Nanobody design against a YolD-like protein

Target, a YolD-like protein from Marininema: MSKTTYELVFDQRLQIRKPLLHVDYEELSLEEQEQFEWLCQEICAEIPPRIQELEAIYMKSFEVLYFAEDDATFFQLTTEMNELSCLIADLNVLFLHIEGKFIQTSVHA

Starting nanobody: EVQLVESGGGLVQAGESLRLSCAASGSIASAEIAGWYRQPPGKQREGVAAIANDGRLMYAESVKGRFAISKANAKNTVYLQMNSLRPEDTAVYYCKVLLGGVFYWGQGTQVTVSS

Here is the predicted structure of the unmutated complex.
């Protein structure tokens, strides 16, 4: 039984909250729409710092891998870099999705 | 097994540009890293530039803003555009590629920059 019109669900892989609507956006009250949009803006503000953090780890691993010789860590570093690349891509997609779907075109732009 | 052949080296004057090419005998589309090293006369080999599979780049501080690395997967080729060359850029330039967990090296191409 759901008594909420929306919720935030934490994504363990991306380490970010995601909005989930239980009703169509138009079925929210005006107060609910303002609160939901504010939360979506807050989530979108959290994504770029998370991406920057993952990019810093990626670049550190890249530096280590390029200067390493024949080392058993090559496989682990390339796997980690691939995983980080996927996470960063998925965060960018999430940002665009939330911004485009739940944060309507700014009336001030 | 992949063979790497560098080309585009030569003698130029300070301030001029050169474009190095590294042609691979097989596909490098899945290469984890492709890049360039150089060995200046009487000095140890040093990293110059690298490009990761997802397009991220790394440059030695001494070449940032002057050199640009790129990879054309359709041509199995790695490029190094070298602008605003200086006498200290004089070196043998080597292509280096990490593919399938194995590093491959080219034979090197000489770049000489006169003042």
């Amino acid at each position: 039984m759901s008594k909420t019109t929306y919720e935030l669900v934490f994504d363990q892989r991306l380490q970010i909250r995601k909005p989930l609507l239980h009703v169509d956006y138009e079925e929210l009250s005006l107060e609910e729409q303002e609160q939901f949009e504010w939360l979506c803006q807050e989530i979108c503000a959290e994504i770029p710092p998370r991406i920057q953090e993952l990019e810093a780890i990626y670049m550190k691993s890249f530096e280590v891998l390029y200067f390493a010789e024949d080392d058993a860590t090559f496989f682990q570093l390339t796997t980690e870099m691939n995983e980080l690349s996927c996470l960063i891509a998925d965060l960018n997609v999430l940002f665009l999705h939330i911004e485009g779907k739940f944060i309507q075109t700014s009336v001030h732009a | 097994e992949v063979q790497l052949v560098e080309s585009g080296g030569g003698l130029v004057q300070a301030g001029e540009s050169l474009r190095l090419s590294c042609a691979a005998s097989g596909s490098i589309a899945s290469a984890e890293i492709a890049g360039w090293y150089r060995q200046p006369p009487g000095k140890q080999r040093e990293g110059v530039a690298a490009i990761a599979n997802d397009g991220r780049l790394m440059y030695a501080e001494s070449v940032k803003g002057r050199f640009a690395i790129s990879k054309a997967n359709a041509k199995n080729t790695v490029y190094l555009q070298m602008n605003s060359l200086r006498p200290e850029d004089t070196a043998v330039y080597y292509c280096k590629v990490l593919l399938g967990g194995v590093f491959y090296w080219g034979q090197g191409t000489q770049v000489t920059v006169s003042s």

The site is largely helical. Target Tyr58, Met59, Phe62, Leu65, Tyr66 and Phe74 form an aromatic and hydrophobic surface, with polar partners at Glu55 and Ser85. The binder meets it with all three CDR loops and part of its framework. Numbering is sequential along each chain and follows no antibody scheme.

All structures and outcomes here are computed, not measured. Each round starts from the best design so far, and replacements carry forward only where stated.

1. Binder Arg56, in CDR2, forms a salt bridge with target Glu55 and lies against Tyr58 and Met59. Is p.Arg56Asp better, worse or the same for binding? Prediction: Far worse. No reliable bound arrangement emerges, plausibly because the shorter side chain gives up packing and brings negative charge near Glu55.

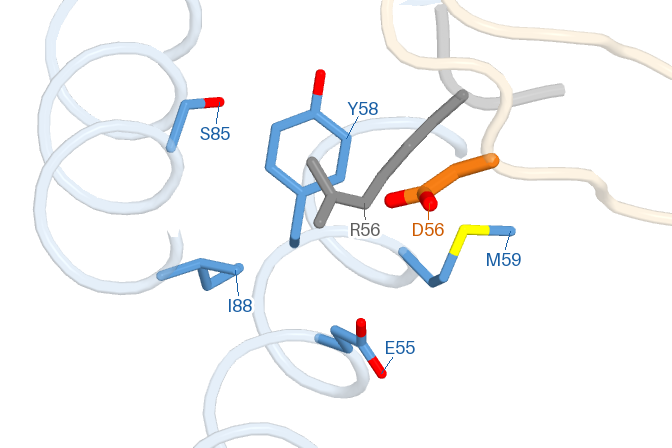
p.Arg56Asp near target Glu55, Tyr58 and Met59, with the old side chain gray, the new one orange and target residues blue. Each close-up shows one of several predicted models, with close polar atoms joined by dashes; the text follows the consensus of the predictions, so the two can differ.

2. Binder Met58 (CDR2) contacts target Met59, Phe62 and Glu63, while binder Gly101 (CDR3) grazes target Phe74. Do p.Met58Ile and p.Gly101Leu improve binding? Prediction: No, they make it worse. The binder's placement becomes uncertain, and this round cannot separate the two effects.

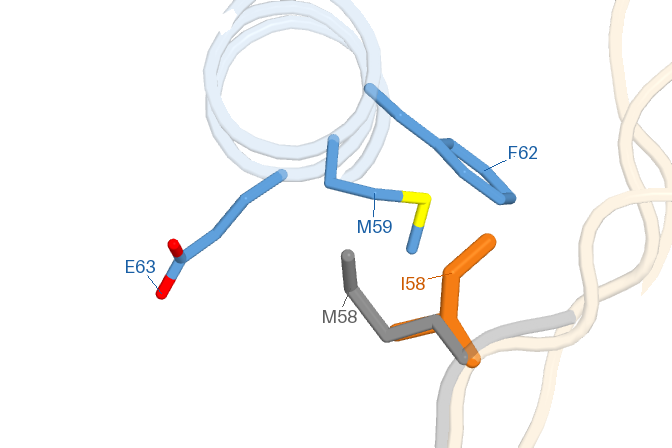
p.Met58Ile, overlaid on the earlier pose, beside target Met59, Phe62 and Glu63.

3. Binder Ala50 (CDR2) sits against target Phe62 and Tyr66. Does p.Ala50Met make the binder less sticky? Prediction: Yes, much less. No convincing complex forms, suggesting that the space by these rings fits a methyl group but not a long side chain.

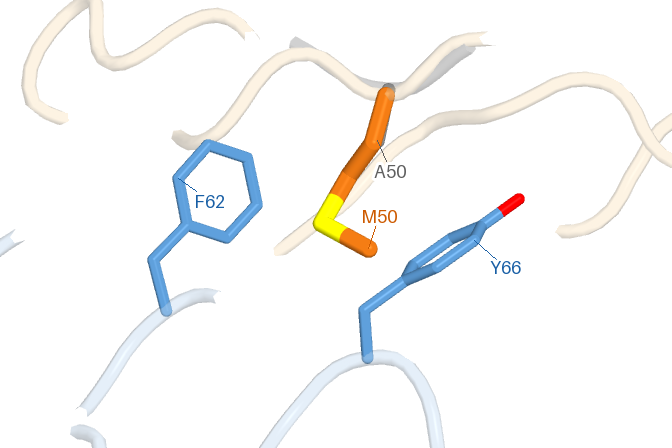
p.Ala50Met, overlaid on the earlier pose, beside target Phe62 and Tyr66.

4. Binder Met58 touches target Met59, Phe62 and Glu63, while its CDR2 neighbour Tyr59 makes no lasting contact. How does p.Met58Ile with p.Tyr59Val compare with the best design so far? Prediction: About the same, so neither is kept. Ile58, also hydrophobic, retains those partners and adds target Phe67. Val59 stays out of steady contact.

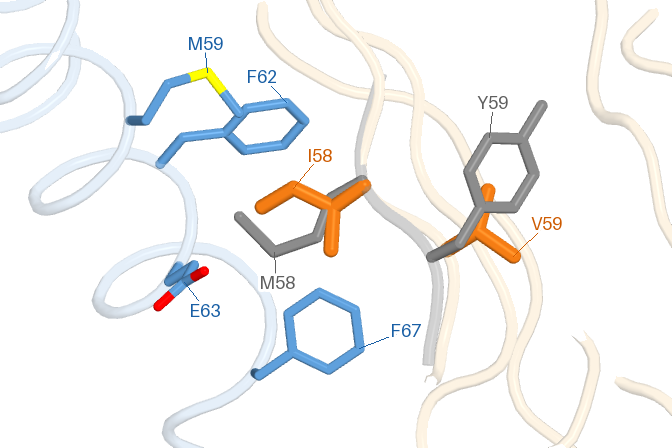
p.Met58Ile and p.Tyr59Val with target Met59, Phe62, Glu63 and Phe67.

5. Binder Gly35 (CDR1) brushes target Tyr66, and binder Asp54 (CDR2) hydrogen-bonds to target Tyr58 and Ser85. Do p.Gly35Pro and p.Asp54Asn improve binding? Prediction: No, they make it far worse. There is no dependable pose. Proline may distort the backbone, or neutral asparagine may accept those hydrogen bonds less well.

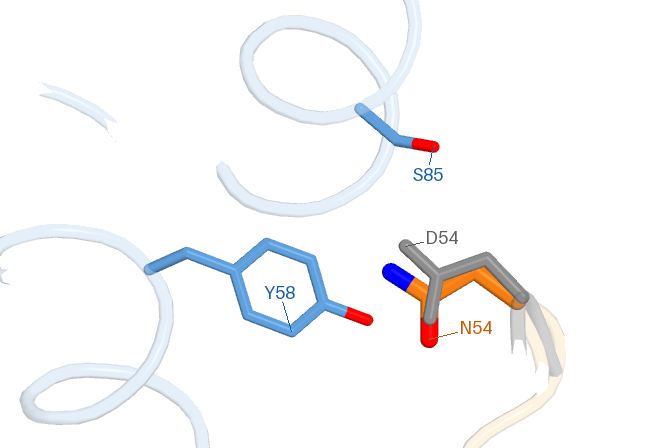
p.Asp54Asn, overlaid on the earlier pose, beside target Tyr58 and Ser85.

6. Binder Ala50 meets target Phe62 and Tyr66, and binder Arg56 pairs with target Glu55. With p.Ala50Arg and p.Arg56Lys, is the binder less sticky? Prediction: Yes. Its position is unresolved. Lysine preserves the charge, so crowding at position 50 is a reasonable suspect, though either replacement could contribute.

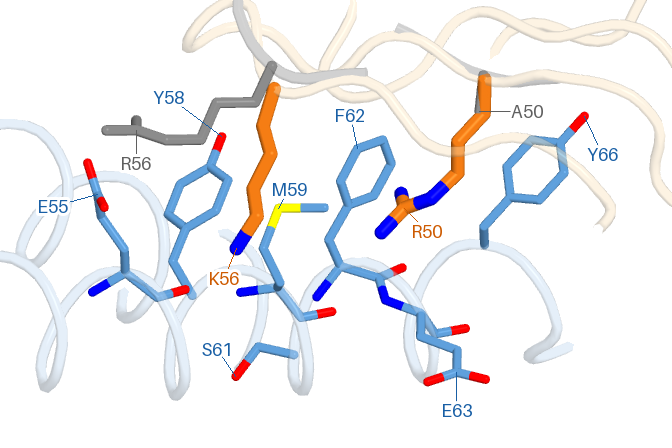
p.Ala50Arg and p.Arg56Lys, overlaid on the earlier pose, near target Glu55, Phe62 and Tyr66.

7. Binder Arg56 spans target Glu55, Tyr58 and Met59. Is p.Arg56Gly better, worse or the same? Prediction: Far worse. The binder finds no clear placement. Glycine adds no repelling charge, so losing the side chain, perhaps with a loosening of the loop, seems damaging enough.

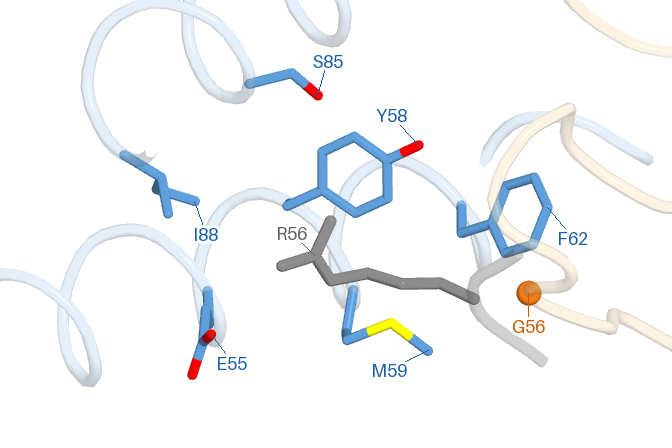
p.Arg56Gly with target Glu55, Tyr58 and Met59.

8. Binder Leu57 (CDR2) lightly touches target Met59 and Phe62, and binder Leu98 (CDR3) rests on target Leu65. Do p.Leu57Asp and p.Leu98Gly improve binding? Prediction: No, they weaken it. The new contacts cannot be read reliably, but removing two leucines near a hydrophobic surface probably costs packing.

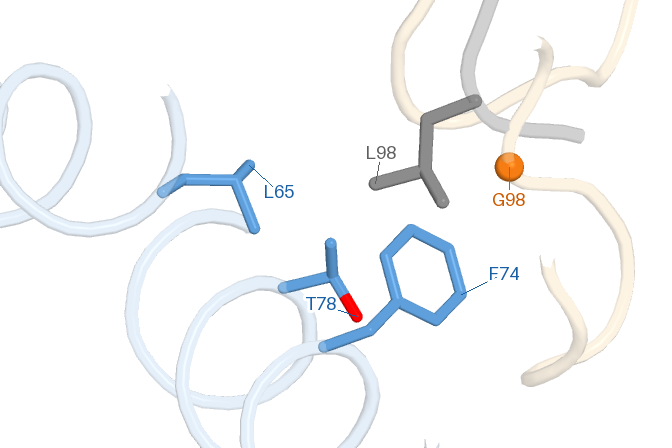
p.Leu98Gly with target Leu65, Phe74 and Thr78.

9. Binder Ile33 (CDR1) nestles against target Phe62, Leu65 and Tyr66. Does p.Ile33Trp loosen the binder's hold? Prediction: Yes, greatly. No trustworthy pose remains, probably because the indole ring is too large for this spot.

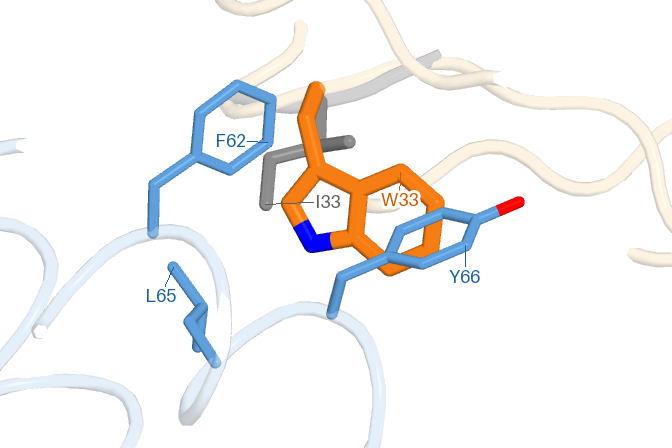
p.Ile33Trp, overlaid on the earlier pose, beside target Phe62, Leu65 and Tyr66.

10. Binder Ile33 contacts target Phe62, Leu65 and Tyr66, and binder Gly101 just reaches target Phe74. Is p.Ile33Leu with p.Gly101Ala better, worse or the same? Prediction: Far worse. Although both changes are modest, the complex becomes uncertain. Position 33 may need isoleucine's exact branching, or position 101 may need glycine's backbone freedom, which would also fit round 2.

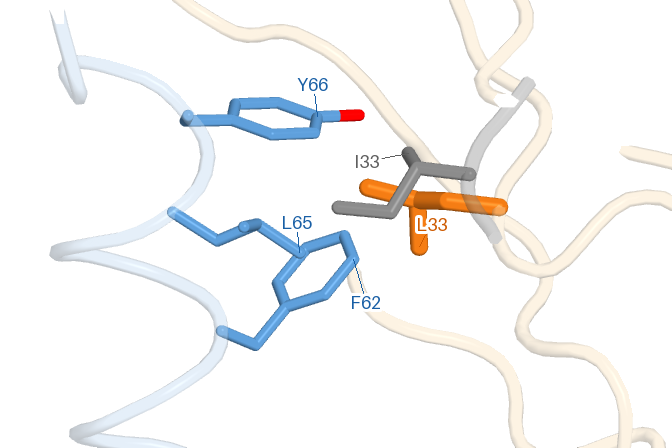
p.Ile33Leu with target Phe62, Leu65 and Tyr66.

11. Binder Ala52 (CDR2) touches target Phe62, and binder Arg56 holds its salt bridge to target Glu55. Do p.Ala52Ser and p.Arg56Tyr improve binding? Prediction: Yes, and both carry forward. Ser52 keeps the Phe62 contact and hydrogen-bonds to target Tyr58. Tyr56 hydrogen-bonds to target Glu55 and lies against Glu55, Tyr58, Met59 and Phe62. Positive charge at 56 thus seems dispensable when a ring supplies broad packing and a polar tip, though neither replacement can be credited alone.

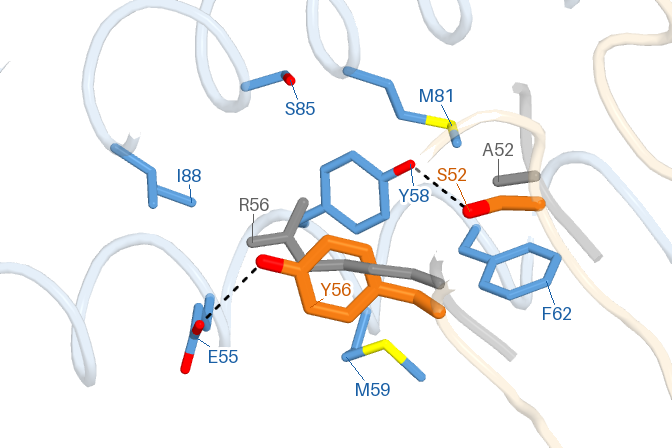
p.Ala52Ser and p.Arg56Tyr with target Glu55, Tyr58, Met59 and Phe62.

12. Binder Gly35 makes only glancing contact with target Tyr66. Does p.Gly35Tyr make the binder less sticky? Prediction: Yes, far less. No settled pose is found. Light contact need not mean spare room: glycine may be what lets Tyr66 approach the binder's backbone.

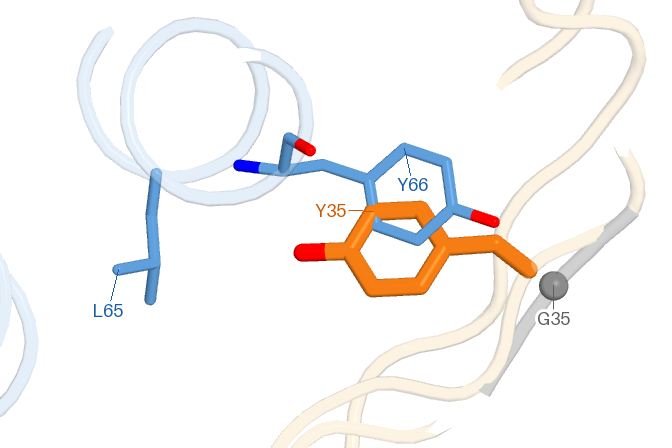
p.Gly35Tyr, overlaid on the earlier pose, beside target Leu65 and Tyr66.

13. Binder Tyr56 hydrogen-bonds to target Glu55, and binder Leu98 touches target Leu65. Is p.Tyr56Phe with p.Leu98Phe better, worse or the same? Prediction: Worse. Phe56 keeps its packing but loses the hydrogen bond. Phe98 adds target Phe74 and Thr78, and binder Ala49 gains a backbone hydrogen bond to target Tyr66. The missing hydroxyl may outweigh these gains, although Phe98 could also be responsible.

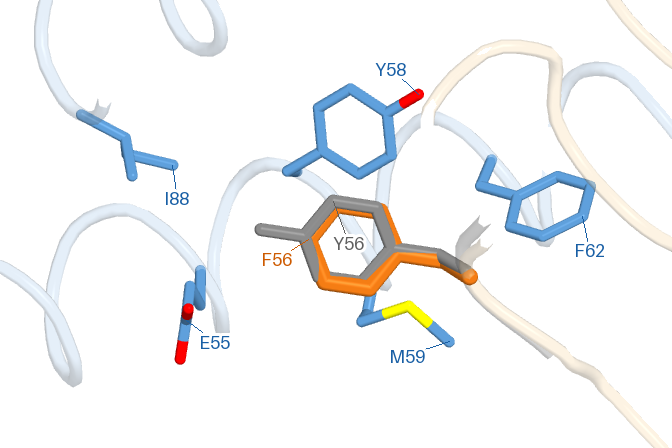
p.Tyr56Phe with target Glu55, Tyr58, Met59 and Phe62.

14. Binder Ile51 (CDR2) skims target Phe62, and binder Asp54 hydrogen-bonds to target Tyr58 and Ser85. Do p.Ile51Phe and p.Asp54Leu improve binding? Prediction: No, they make it worse. Phe51 remains marginal. Leu54 touches both partners but hydrogen-bonds only to Tyr58, through the backbone. Elsewhere, binder Glu32 gains a hydrogen bond to target Asn82, while binder Ile33 and Lys96 lose packing against target Tyr66. Losing aspartate's polar contacts is one plausible cause.

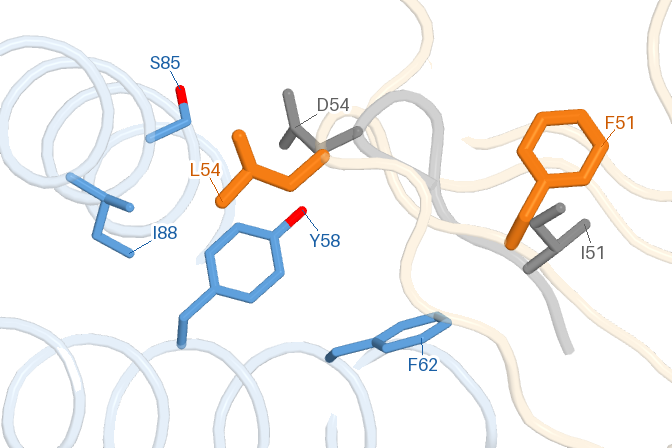
p.Ile51Phe and p.Asp54Leu with target Tyr58, Phe62 and Ser85.

15. Binder Met58 now contacts target Met59, Phe62, Glu63, Tyr66 and Phe67, while binder Tyr59 has no steady partner. With p.Met58Ile and p.Tyr59Val, is this binder less sticky? Prediction: No, stickier, and both carry forward. Ile58 keeps all those contacts except Tyr66, and Val59 has none. Binder Gly35 and Lys96 gain backbone hydrogen bonds to target Tyr66. The same pair is neutral in round 4, so its benefit appears to depend on the round 11 replacements, perhaps through a shift in how the binder sits.

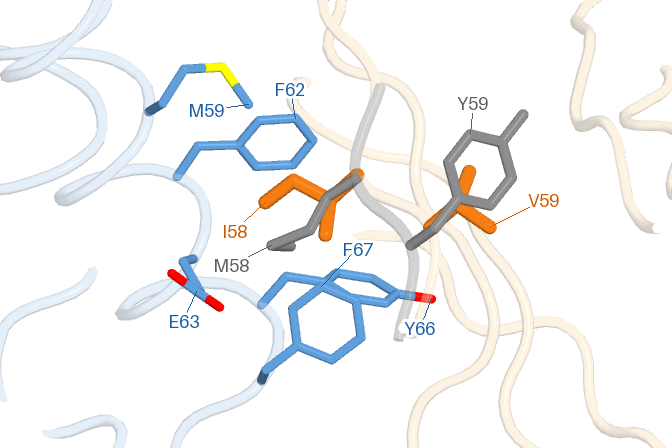
p.Met58Ile and p.Tyr59Val with target Met59, Phe62, Glu63, Tyr66 and Phe67.

16. Binder Phe103 (CDR3) leans on target Tyr66 and Phe74. Is p.Phe103Trp better, worse or the same? Prediction: Better, and it is kept. Trp103 holds both rings and also reaches target Leu65, which binder Leu98 releases. Target Glu69, in a loop, gains a salt bridge with binder Lys96 and contact with binder Tyr37. Lys96 loses its hydrogen bond to the backbone of target Tyr66, and binder Ile58 trades target Met59 for Tyr66. The larger ring probably covers this hydrophobic patch more fully.

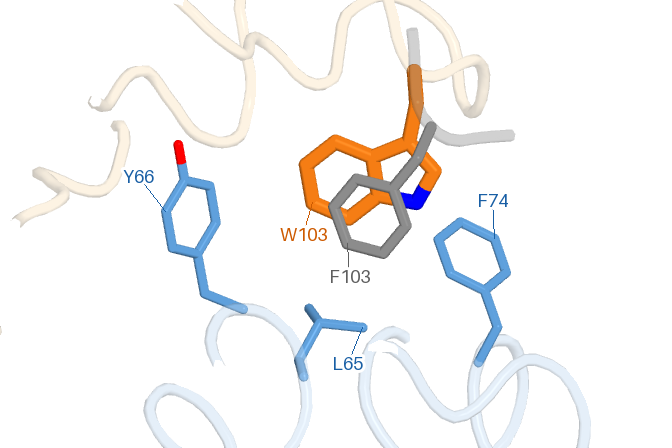
p.Phe103Trp with target Leu65, Tyr66 and Phe74.

17. Binder Ser52 hydrogen-bonds to target Tyr58, and binder Ile58 touches target Phe62, Glu63, Tyr66 and Phe67. Do p.Ser52Thr and p.Ile58Val improve binding? Prediction: No, they make it far worse. Val58 keeps the same partners, but Thr52 presses on target Tyr58 and Phe62 without the hydrogen bond. Binder Ile33, Gly35 and Arg45 lose interactions with target Leu65, Tyr66 and Glu69, respectively. Threonine's extra methyl may push the interface out of register, though the shorter valine could contribute.

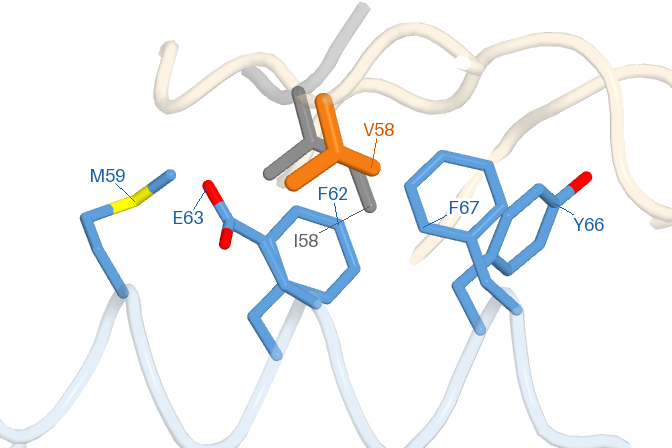
p.Ile58Val with target Phe62, Glu63, Tyr66 and Phe67.

18. Binder Ser52 engages target Tyr58 and Phe62, and binder Leu57 grazes target Met59 and Phe62. Do p.Ser52Leu and p.Leu57Phe make the binder less sticky? Prediction: Yes, much less. No credible pose results. Leucine at 52 adds bulk and removes the hydroxyl, a likely cost, but the effect of Phe57 cannot be separated.

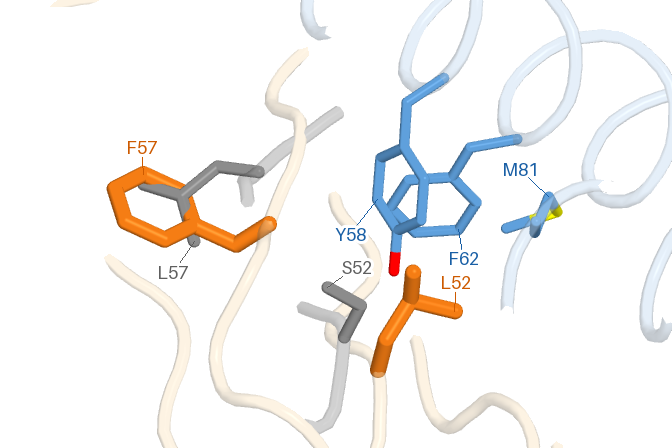
p.Ser52Leu and p.Leu57Phe with target Tyr58, Phe62 and Met81.

19. Binder Ser52 sits by target Tyr58 and Phe62, and binder Trp103 covers target Leu65, Tyr66 and Phe74. Is p.Ser52Tyr with p.Trp103Val better, worse or the same? Prediction: Far worse. The binder cannot be placed with confidence. Tyrosine may overfill one spot while valine underfills the other.

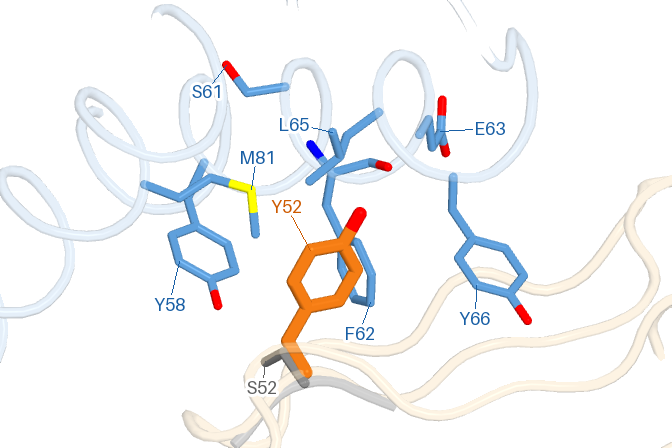
p.Ser52Tyr, overlaid on the earlier pose, near target Tyr58, Phe62 and Leu65.

The best design overall comes from round 16 and carries p.Ala52Ser, p.Arg56Tyr, p.Met58Ile, p.Tyr59Val and p.Phe103Trp. It is predicted to bind far better than the start, with moderate confidence in the modelled interface.

Final nanobody: EVQLVESGGGLVQAGESLRLSCAASGSIASAEIAGWYRQPPGKQREGVAAISNDGYLIVAESVKGRFAISKANAKNTVYLQMNSLRPEDTAVYYCKVLLGGVWYWGQGTQVTVSS

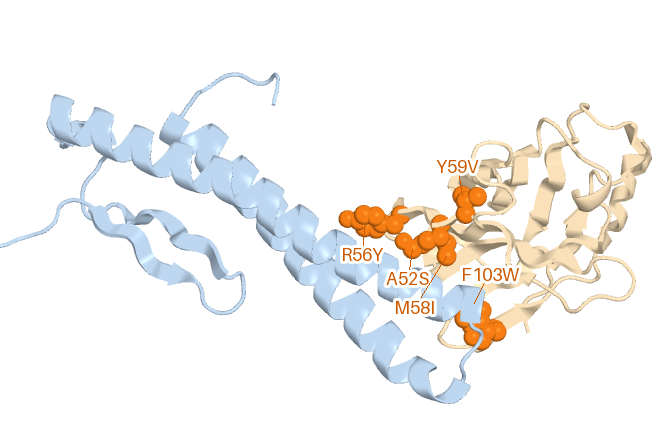
The final complex, with the target pale blue, the binder pale orange and side chains that differ from the start as orange spheres.

The predictions favor a binder that fits closely around target Tyr58, Phe62 and Tyr66. In CDR2, that means a small hydroxyl side chain at 52 for target Tyr58, aspartate at 54 for target Tyr58 and Ser85, and tyrosine at 56 for ring packing plus a hydrogen bond to target Glu55. In that setting, hydrophobic Ile58 is favored together with Val59. Binder Ile33 and a large aromatic at 103 cover target Leu65 and Tyr66. Binder Gly35, Trp36, Tyr37 and Lys96 hold Tyr66 with hydrogen bonds, and the positive charges of binder Arg45 and Lys96 pair with target Glu69.

The predictions disfavor added bulk at binder positions 33, 35 and 50, and aspartate or glycine at 56. Less certainly, because the evidence comes from paired replacements, they also argue against anything larger than serine at 52, removing the hydroxyl at 56, and replacing Asp54, Leu98 or Gly101.